Designing a nanobody against DNA polymerase V

The target is DNA polymerase V, possibly a single domain of it: MPRTADIKTAFIAAIQLNPKGYQYLRTESFIEKLREYNWHFTRSDANAWIKRYQQDFVDKTTDHSDNRYWILRNMGRVQ

The starting nanobody, numbered sequentially along its chain, is: QVQLVESGGGLVQAGGSLRLSCAASGSFFSLIFMGWYRQAPGKQRELVAAIVNGSKLVYGDFVKGRFTISRGNAKNTVYLQMNSLSVEDTAVYYCAALVLGRSGALKQYWGQGTQVTVSS

Computed backbone of the complex, before any changes:
């Protein structure tokens, strides 16, 4: 049985790091992790959830795809 | 809330090795990302190595098998074994973490940096 807490767990599990050092995820990667927890989101559901609950991830998609490219803002900054 | 403490930097001859360590302390639920960036004078900061979600290893392209990131027995500690060092590796090395805080927010933390100097 899927649990609401598993949605955030799936989101965190989808976070990747590119060799330039940016932390990011693609919408489809989030959806794939959600399926492992028996959650079934459309791209629209997943994008809405990210926009609502993960405010530090910025949409940097360049190809107009609903498989959005989300980048964690302020990655790599020395504080 | 979270503090990253680096150690292990210093002066080393070209071809030599160093091992950096970083320990995370403070109040948090989990570490999402923990790893190392470096910055040489006049250059942009660049990824060296990281462990993502506790299991995925990512290396910067310049590493070319010379460096290895690993976890210590304590789950909040990472090590960077640096072998075959050259003058181009001279930089300040910063520990970095992405943390799931007690509030449920994801937050980034950085250490103060440790100097690595490679002499020819």
């Amino acid at each position: 049985m899927p649990r609401t807490a598993d949605i955030k767990t799936a989101f965190i599990a989808a976070i990747q790091l590119n060799p330039k050092g940016y932390q990011y995820l693609r919408t489809e990667s989030f959806i794939e992790k959600l399926r492992e927890y028996n959650w079934h989101f459309t791209r629209s559901d997943a994008n809405a959830w990210i926009k609502r609950y993960q405010q530090d991830f910025v949409d940097k998609t360049t190809d107009h795809s609903d498989n959005r490219y989300w980048i964690l803002r302020n990655m790599g900054r020395v504080q | 809330q979270v503090q990253l403490v680096e150690s292990g930097g210093g002066l080393v001859q070209a071809g030599g090795s160093l091992r950096l360590s970083c320990a995370a302390s403070g109040s948090f639920f989990s570490l999402i990302f923990m790893g190392w960036y470096r910055q040489a004078p006049g250059k942009q900061r660049e990824l060296v190595a990281a462990i993502v979600n506790g299991s995925k290893l990512v290396y910067g392209d310049f590493v070319k098998g010379r460096f290895t990131i690993s976890r210590g027995n304590a789950k909040n500690t990472v090590y960077l074994q640096m072998n075959s060092l050259s003058v181009e590796d001279t930089a300040v090395y910063y520990c970095a973490a992405l943390v799931l805080g007690r509030s449920g927010a994801l937050k980034q933390y950085w250490g103060q940096g440790t100097q690595v100097t490679v002499s020819s």

All structures and binding outcomes here are computed predictions rather than measurements.

The first variant, L31I, changes a leucine in the nanobody's CDR1 loop that has no steady contact with the target. Would it be preferred over the starting sequence, our working design?

Result: No; neither is predicted to bind better. Isoleucine makes no steady contact either, which may be why the exchange matters so little. L31 stays.

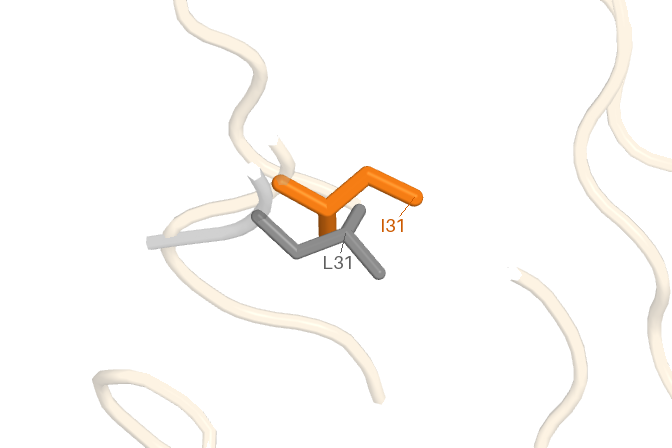
L31I, with the old side chain gray and the new one orange; target residues, blue in close-ups, are too distant to appear here. Throughout, dashed lines are the polar contacts of just the one model drawn; the text follows the consensus of the predictions, so the two can differ.

A105K puts a long, positively charged lysine in place of a CDR3 alanine that has no regular partner on the target. What is the expected affinity change?

Result: An increase, and A105K joins the working design. The lysine finds no regular partner either, so the contacts do not explain the gain.

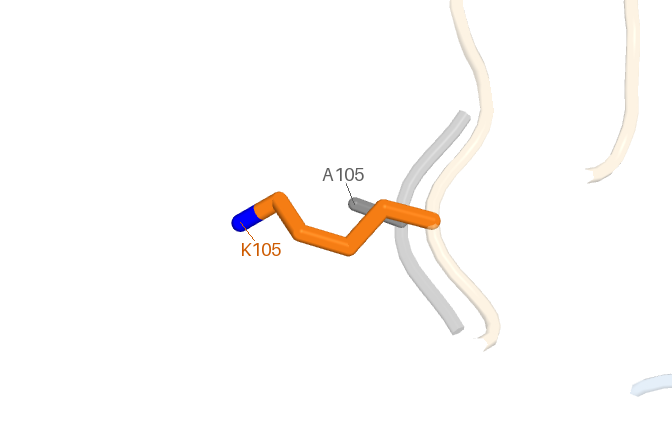
A105K, with no target residue near enough to draw.

A96S adds a hydroxyl at the base of CDR3, where alanine makes no lasting target contact. Which is predicted to bind more tightly, the variant or the working design?

Result: Neither; they look equivalent. Serine forms no lasting contact, so its hydroxyl seems to offer the interface nothing. A96 remains.

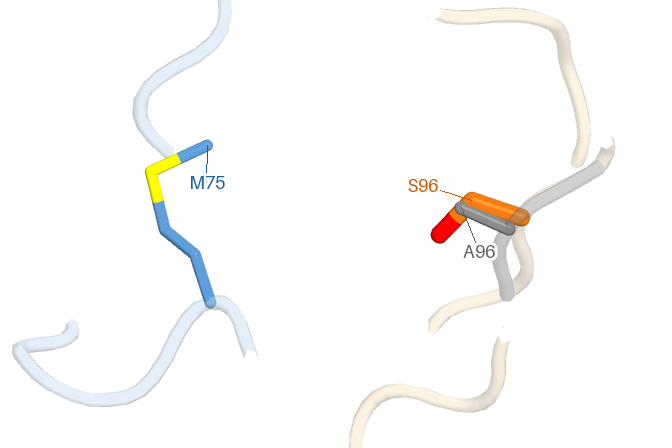
A96S near target M75.

In CDR3, L106 rests against the target's hydrophobic I12 and F57. What's the binding verdict on L106I?

Result: Indifferent, with no real change predicted. Isoleucine keeps target I12 and trades F57 for F11. One hydrophobic contact probably compensates for the other, and the working design keeps leucine.

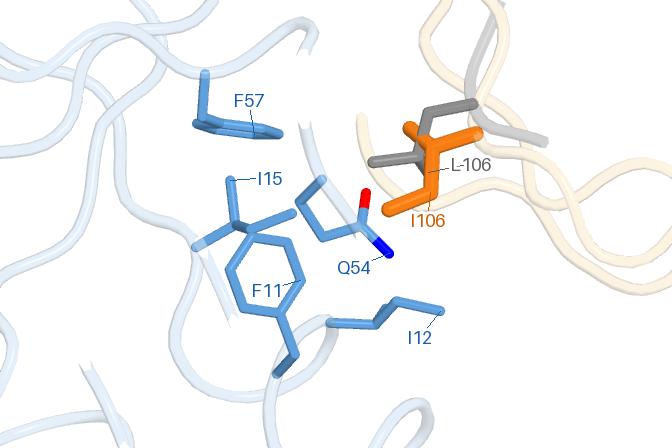
L106I among target F11, I12, I15, Q54 and F57.

Y109T replaces a CDR3 tyrosine that has no stable target contact with the much smaller threonine. Would ordering it give us a better binder?

Result: No, a predicted equivalent, and it is not kept. Threonine also lacks a stable contact. Elsewhere, nanobody Y94 meets target V78 and nanobody L98 meets target I15, without evident benefit.

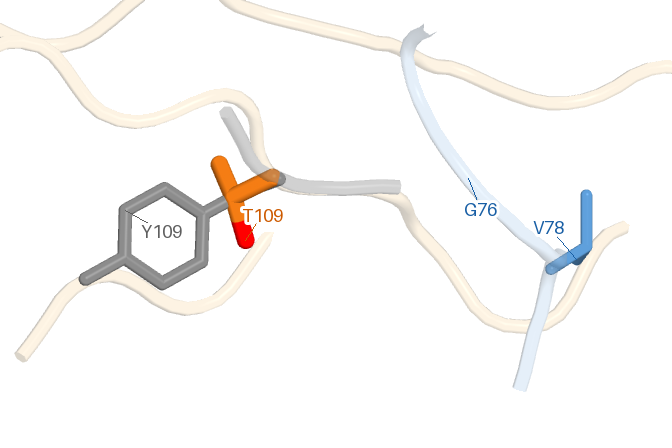
Y109T near target G76 and V78.

Y109F takes the same unengaged tyrosine and removes only its hydroxyl. Would this variant be preferred over the working design?

Result: No; modelled binding is about the same, so Y109 stays. Phenylalanine does not engage the target, and nanobody L106 loses touch with target I12. Apparently neither the ring nor the hydroxyl of Y109 contributes much.

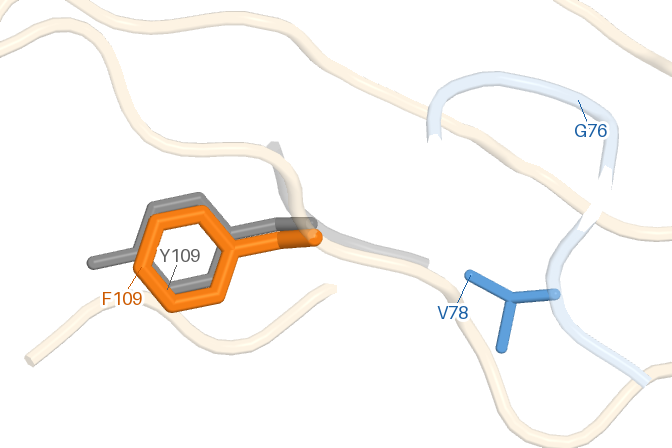
Y109F near target G76 and V78.

Q108 in CDR3 hydrogen-bonds to target Q23 and the backbone of M75 and G76, and lies against L72. What affinity change is expected from the nonpolar substitution Q108I?

Result: None to speak of. Isoleucine gives up the hydrogen bonds and sits against target L72 and M75. Burying hydrophobic surface may make up for them, since polar groups must shed water to bond at an interface. Q108 is retained.

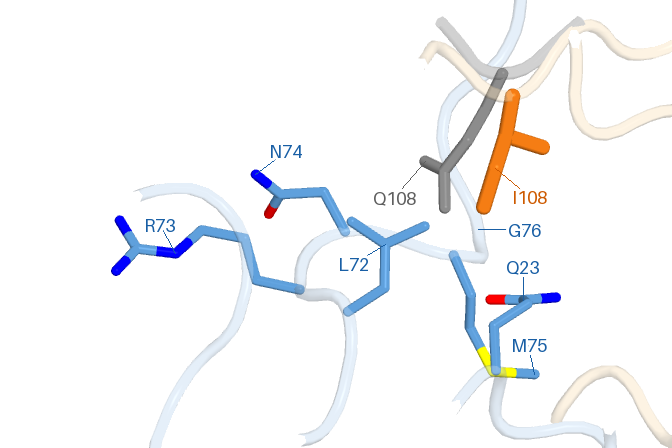
Q108I beside target Q23 and the stretch from L72 to G76.

V52Y puts a large aromatic side chain in CDR2, where valine touches target L17. Which binds more tightly in the prediction, the variant or the working design?

Result: The working design does. Tyrosine reaches target Q16 as well as L17, but the backbone of nanobody G104 loses its hydrogen bond to target K8. The added bulk may shift how the nanobody sits, at a cost elsewhere in the interface.

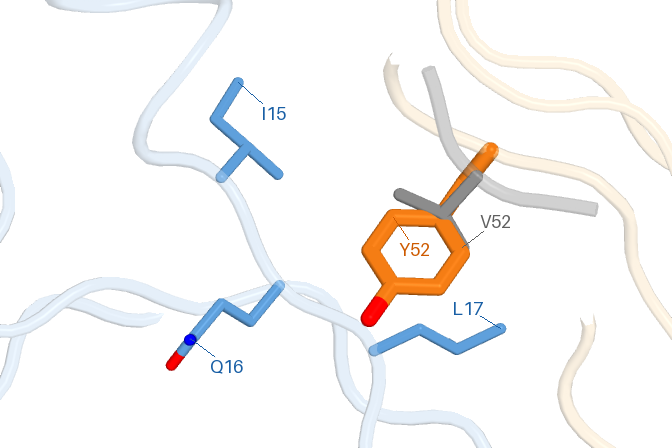
V52Y beside target I15, Q16 and L17.

A97P/Q108W changes two CDR3 residues: an alanine with no steady target contact, and the glutamine that bonds to target Q23, M75 and G76 and touches L72. What's the binding verdict?

Result: Unfavorable, with weaker binding predicted, so both are dropped. Proline gains no contact, while tryptophan leans on target Q23 and N74 without the old hydrogen bonds. Q108I lost those bonds harmlessly, so tryptophan's size or proline's rigid backbone is a likelier cause, though this variant cannot separate them.

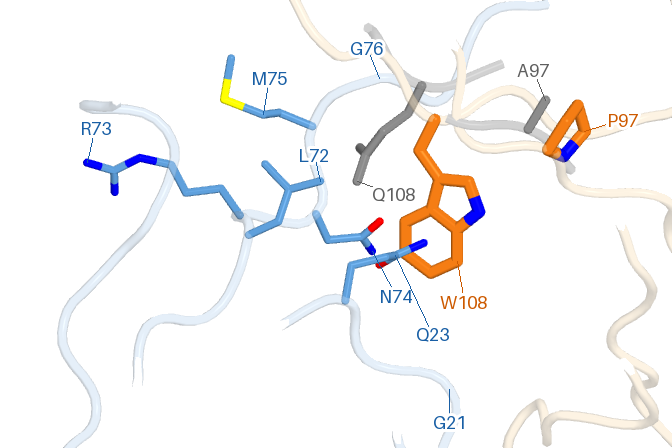
A97P/Q108W with target G21, Q23 and L72 through G76.

K105R keeps the positive charge of a CDR3 lysine that has no consistent target partner. Would ordering it give us a better binder?

Result: No, an equivalent one by prediction, and K105 stays. Arginine does form a salt bridge with target D56. Since lysine does as well without one, its earlier gain over alanine may reflect a looser attraction between positive charge and this part of the target.

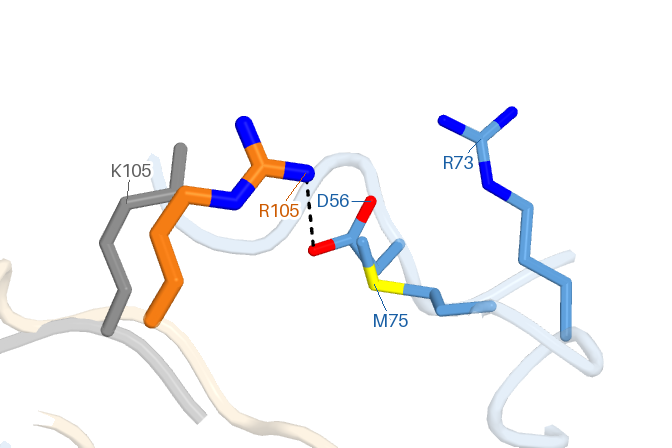
K105R with target D56, R73 and M75.

F33 in CDR1 lies against target L17. Would F33T, which swaps its ring for a small, branched, polar side chain, be preferred over the working design?

Result: Yes, it is predicted to bind far better, and F33T is carried forward. Threonine fits against target Q23 and hydrogen-bonds to it. Nanobody N53 gains a bond to the backbone of target I12, while nanobody L98 and L106 reach target I15 and F11, respectively. Some packing against target P19 and L72 is lost. The smaller residue plausibly lets the loops settle while giving the target's glutamine a polar partner.

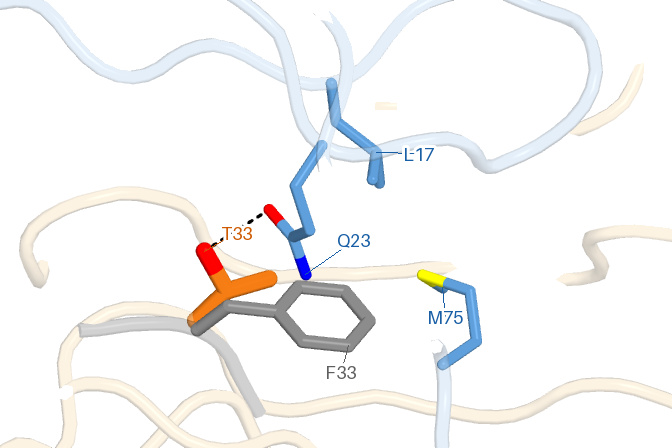
F33T with target L17, Q23 and M75.

I32M/T33S removes the branching from two CDR1 neighbors: I32, which touches target I12, and T33, which touches and bonds to target Q23. What is the expected affinity change?

Result: A large decrease, and the pair is discarded. Methionine still meets target I12, and serine keeps the bond to Q23 but loses the packing. The contacts that nanobody N53, L98 and L106 had just gained disappear. Branched side chains may hold this loop in shape, although either substitution could be responsible.

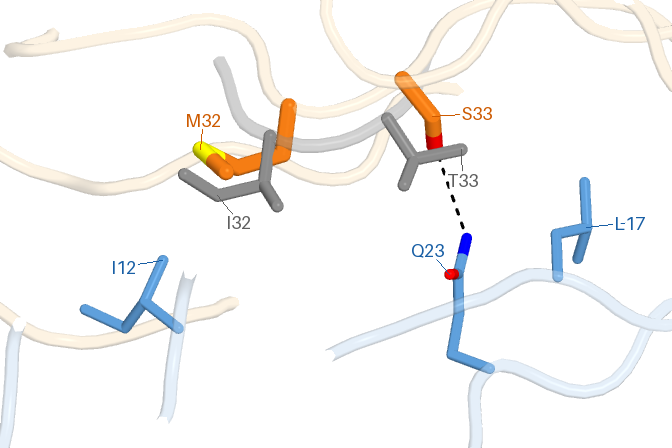
I32M/T33S with target I12, L17 and Q23.

I32L only moves the branch point of the CDR1 side chain resting on target I12. Which is expected to bind more tightly, the variant or the working design?

Result: The working design. Leucine still touches target I12, but nanobody T33 loses its hold on target Q23, and nanobody N53 loses its bond to the target I12 backbone. Isoleucine's branch close to the main chain seems to help position its neighbors.

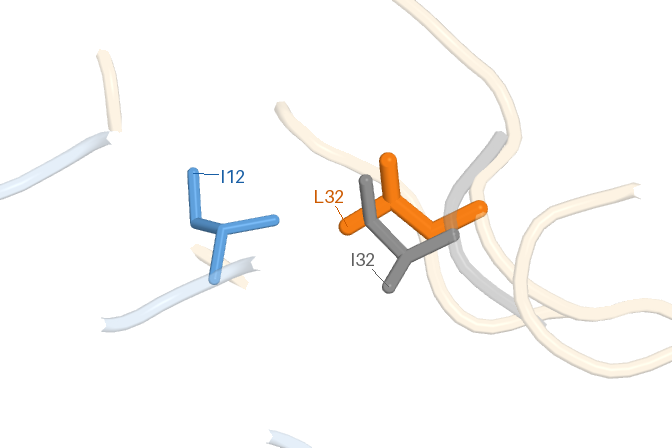
I32L beside target I12.

L31I/N53H revisits the unengaged CDR1 leucine and replaces a CDR2 asparagine that hydrogen-bonds to the backbone of target I12 and I15. What's the binding verdict?

Result: Favorable, with stronger binding predicted, and both enter the working design. Histidine bonds to the backbone of target A13 and I15 and rests against A13, while nanobody K56 gains a bond to target Q16. I31 makes no steady contact and was neutral earlier, so histidine's mix of bonding and packing is the likelier explanation, though N53H is not tested alone.

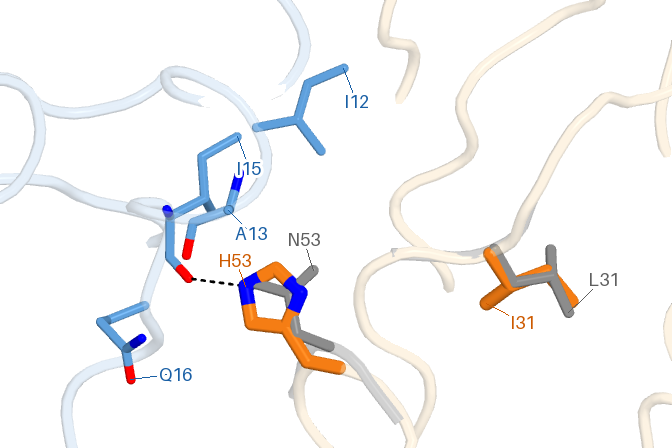
L31I/N53H with target I12, A13, I15 and Q16.

V52N/G104K alters the CDR2 valine touching target L17 and the CDR3 glycine whose backbone bonds to target K8. Would ordering it give us a better binder?

Result: No, it is predicted to be a worse one, and neither substitution is kept. Asparagine has no stable contact, while lysine preserves the backbone bond. Nanobody H53, K56 and Q108 lose their bonds to target A13, Q16 and Q23, respectively. The cost could come from lost packing on target L17, from positive charge placed near target K8, or from both.

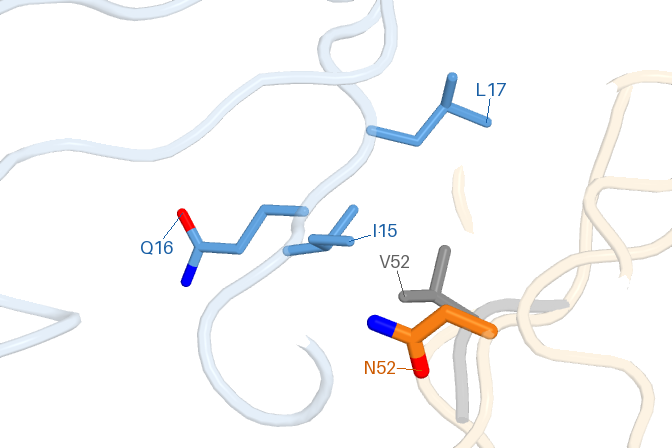
The V52N substitution beside target I15, Q16 and L17.

L98D/L100F changes two CDR3 leucines, the first lying against target I15 and Q23 and the second against I12. Would it be preferred over the working design?

Result: No, the working design is predicted to bind far better. Aspartate touches and bonds to target Q23 but leaves I15, and phenylalanine contacts target K8 and I12. Nanobody T33 loses its grip on target Q23. A partly buried charge may be costly and displace threonine, or the larger ring may crowd the target's helix; the two effects are not separated.

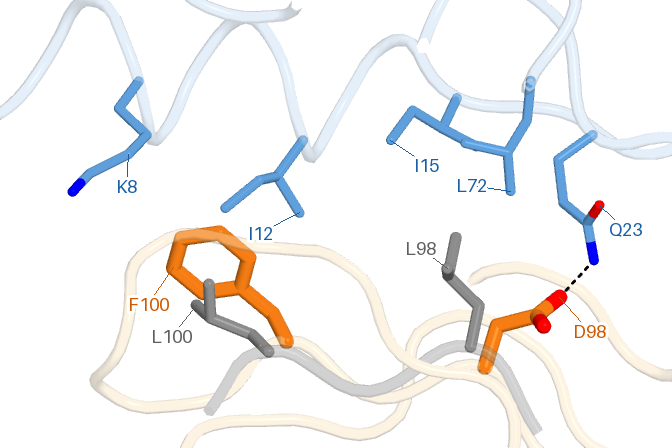
L98D/L100F with target K8, I12, I15, Q23 and L72.

S30L puts a hydrophobic side chain in place of a CDR1 serine with no lasting target contact. What is the expected affinity change?

Result: None to speak of, so S30 stays. Leucine only grazes target I12, probably burying too little surface to matter, even though nanobody I32 now reaches target I15.

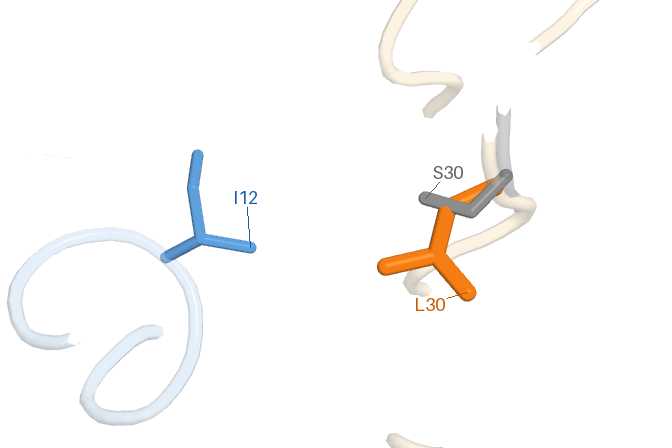
S30L near target I12.

L106I returns in the updated working design, where the CDR3 leucine still contacts target I12 and F57. Which is predicted to bind more tightly?

Result: Neither; they look equivalent, and L106 remains. Isoleucine again touches target F11 and I12, suggesting that this hydrophobic patch accepts either shape.

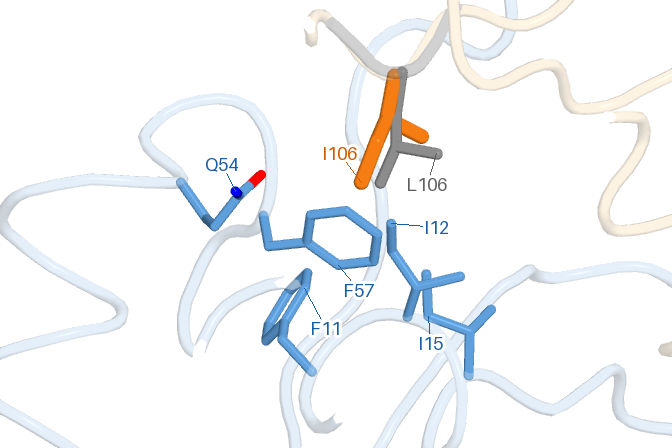
L106I with target F11, I12, I15, Q54 and F57.

The best design overall carries L31I/F33T/N53H/A105K, has a confidently modelled interface, and is predicted to bind far better than the start: QVQLVESGGGLVQAGGSLRLSCAASGSFFSIITMGWYRQAPGKQRELVAAIVHGSKLVYGDFVKGRFTISRGNAKNTVYLQMNSLSVEDTAVYYCAALVLGRSGKLKQYWGQGTQVTVSS

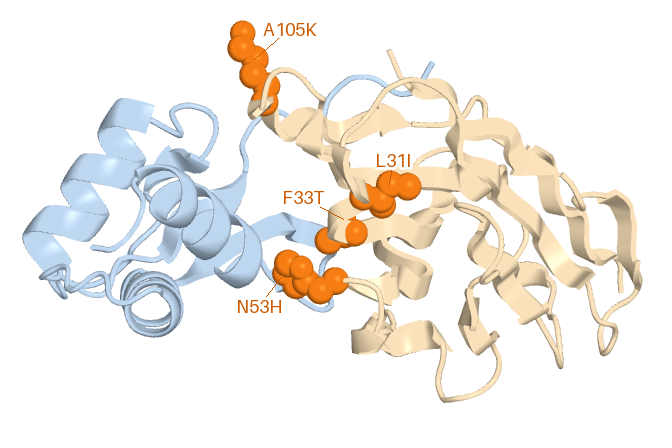
The final complex, with the target pale blue, the nanobody pale orange and the side chains of L31I/F33T/N53H/A105K as orange spheres.

Against this target, the predictions favor compact hydrophobic side chains with hydrogen-bonding groups set among them. The clearest preference is threonine at nanobody position 33, facing target Q23, next to isoleucine at 32 on target I12. Histidine at 53, introduced together with I31, appears to suit the target backbone at A13 and I15. Position 105 favors a positive charge, with lysine and arginine doing equally well.

Around these, nanobody L98, L100 and L106 cover the target's I12, I15 and F57, while nanobody L47, V52 and V58 gather on target L17. The framework takes part elsewhere too: Y37 bonds to the backbone of target G21, and R45, Y94 and W110 meet target V78, although no variant tests these residues. Position 106 accepts leucine or isoleucine, and 108 accepts glutamine or isoleucine. The single substitutions at 30, 31, 96 and 109 make little difference.

The predictions argue against phenylalanine at nanobody position 33, leucine at 32 and tyrosine at 52. They also disfavor A97P/Q108W and V52N/G104K, and strongly disfavor I32M/T33S and L98D/L100F, each judged only as a pair. A new local contact is not enough: the favored design also holds its hydrogen bonds to target Q23, K8 and the backbone around A13 and I15.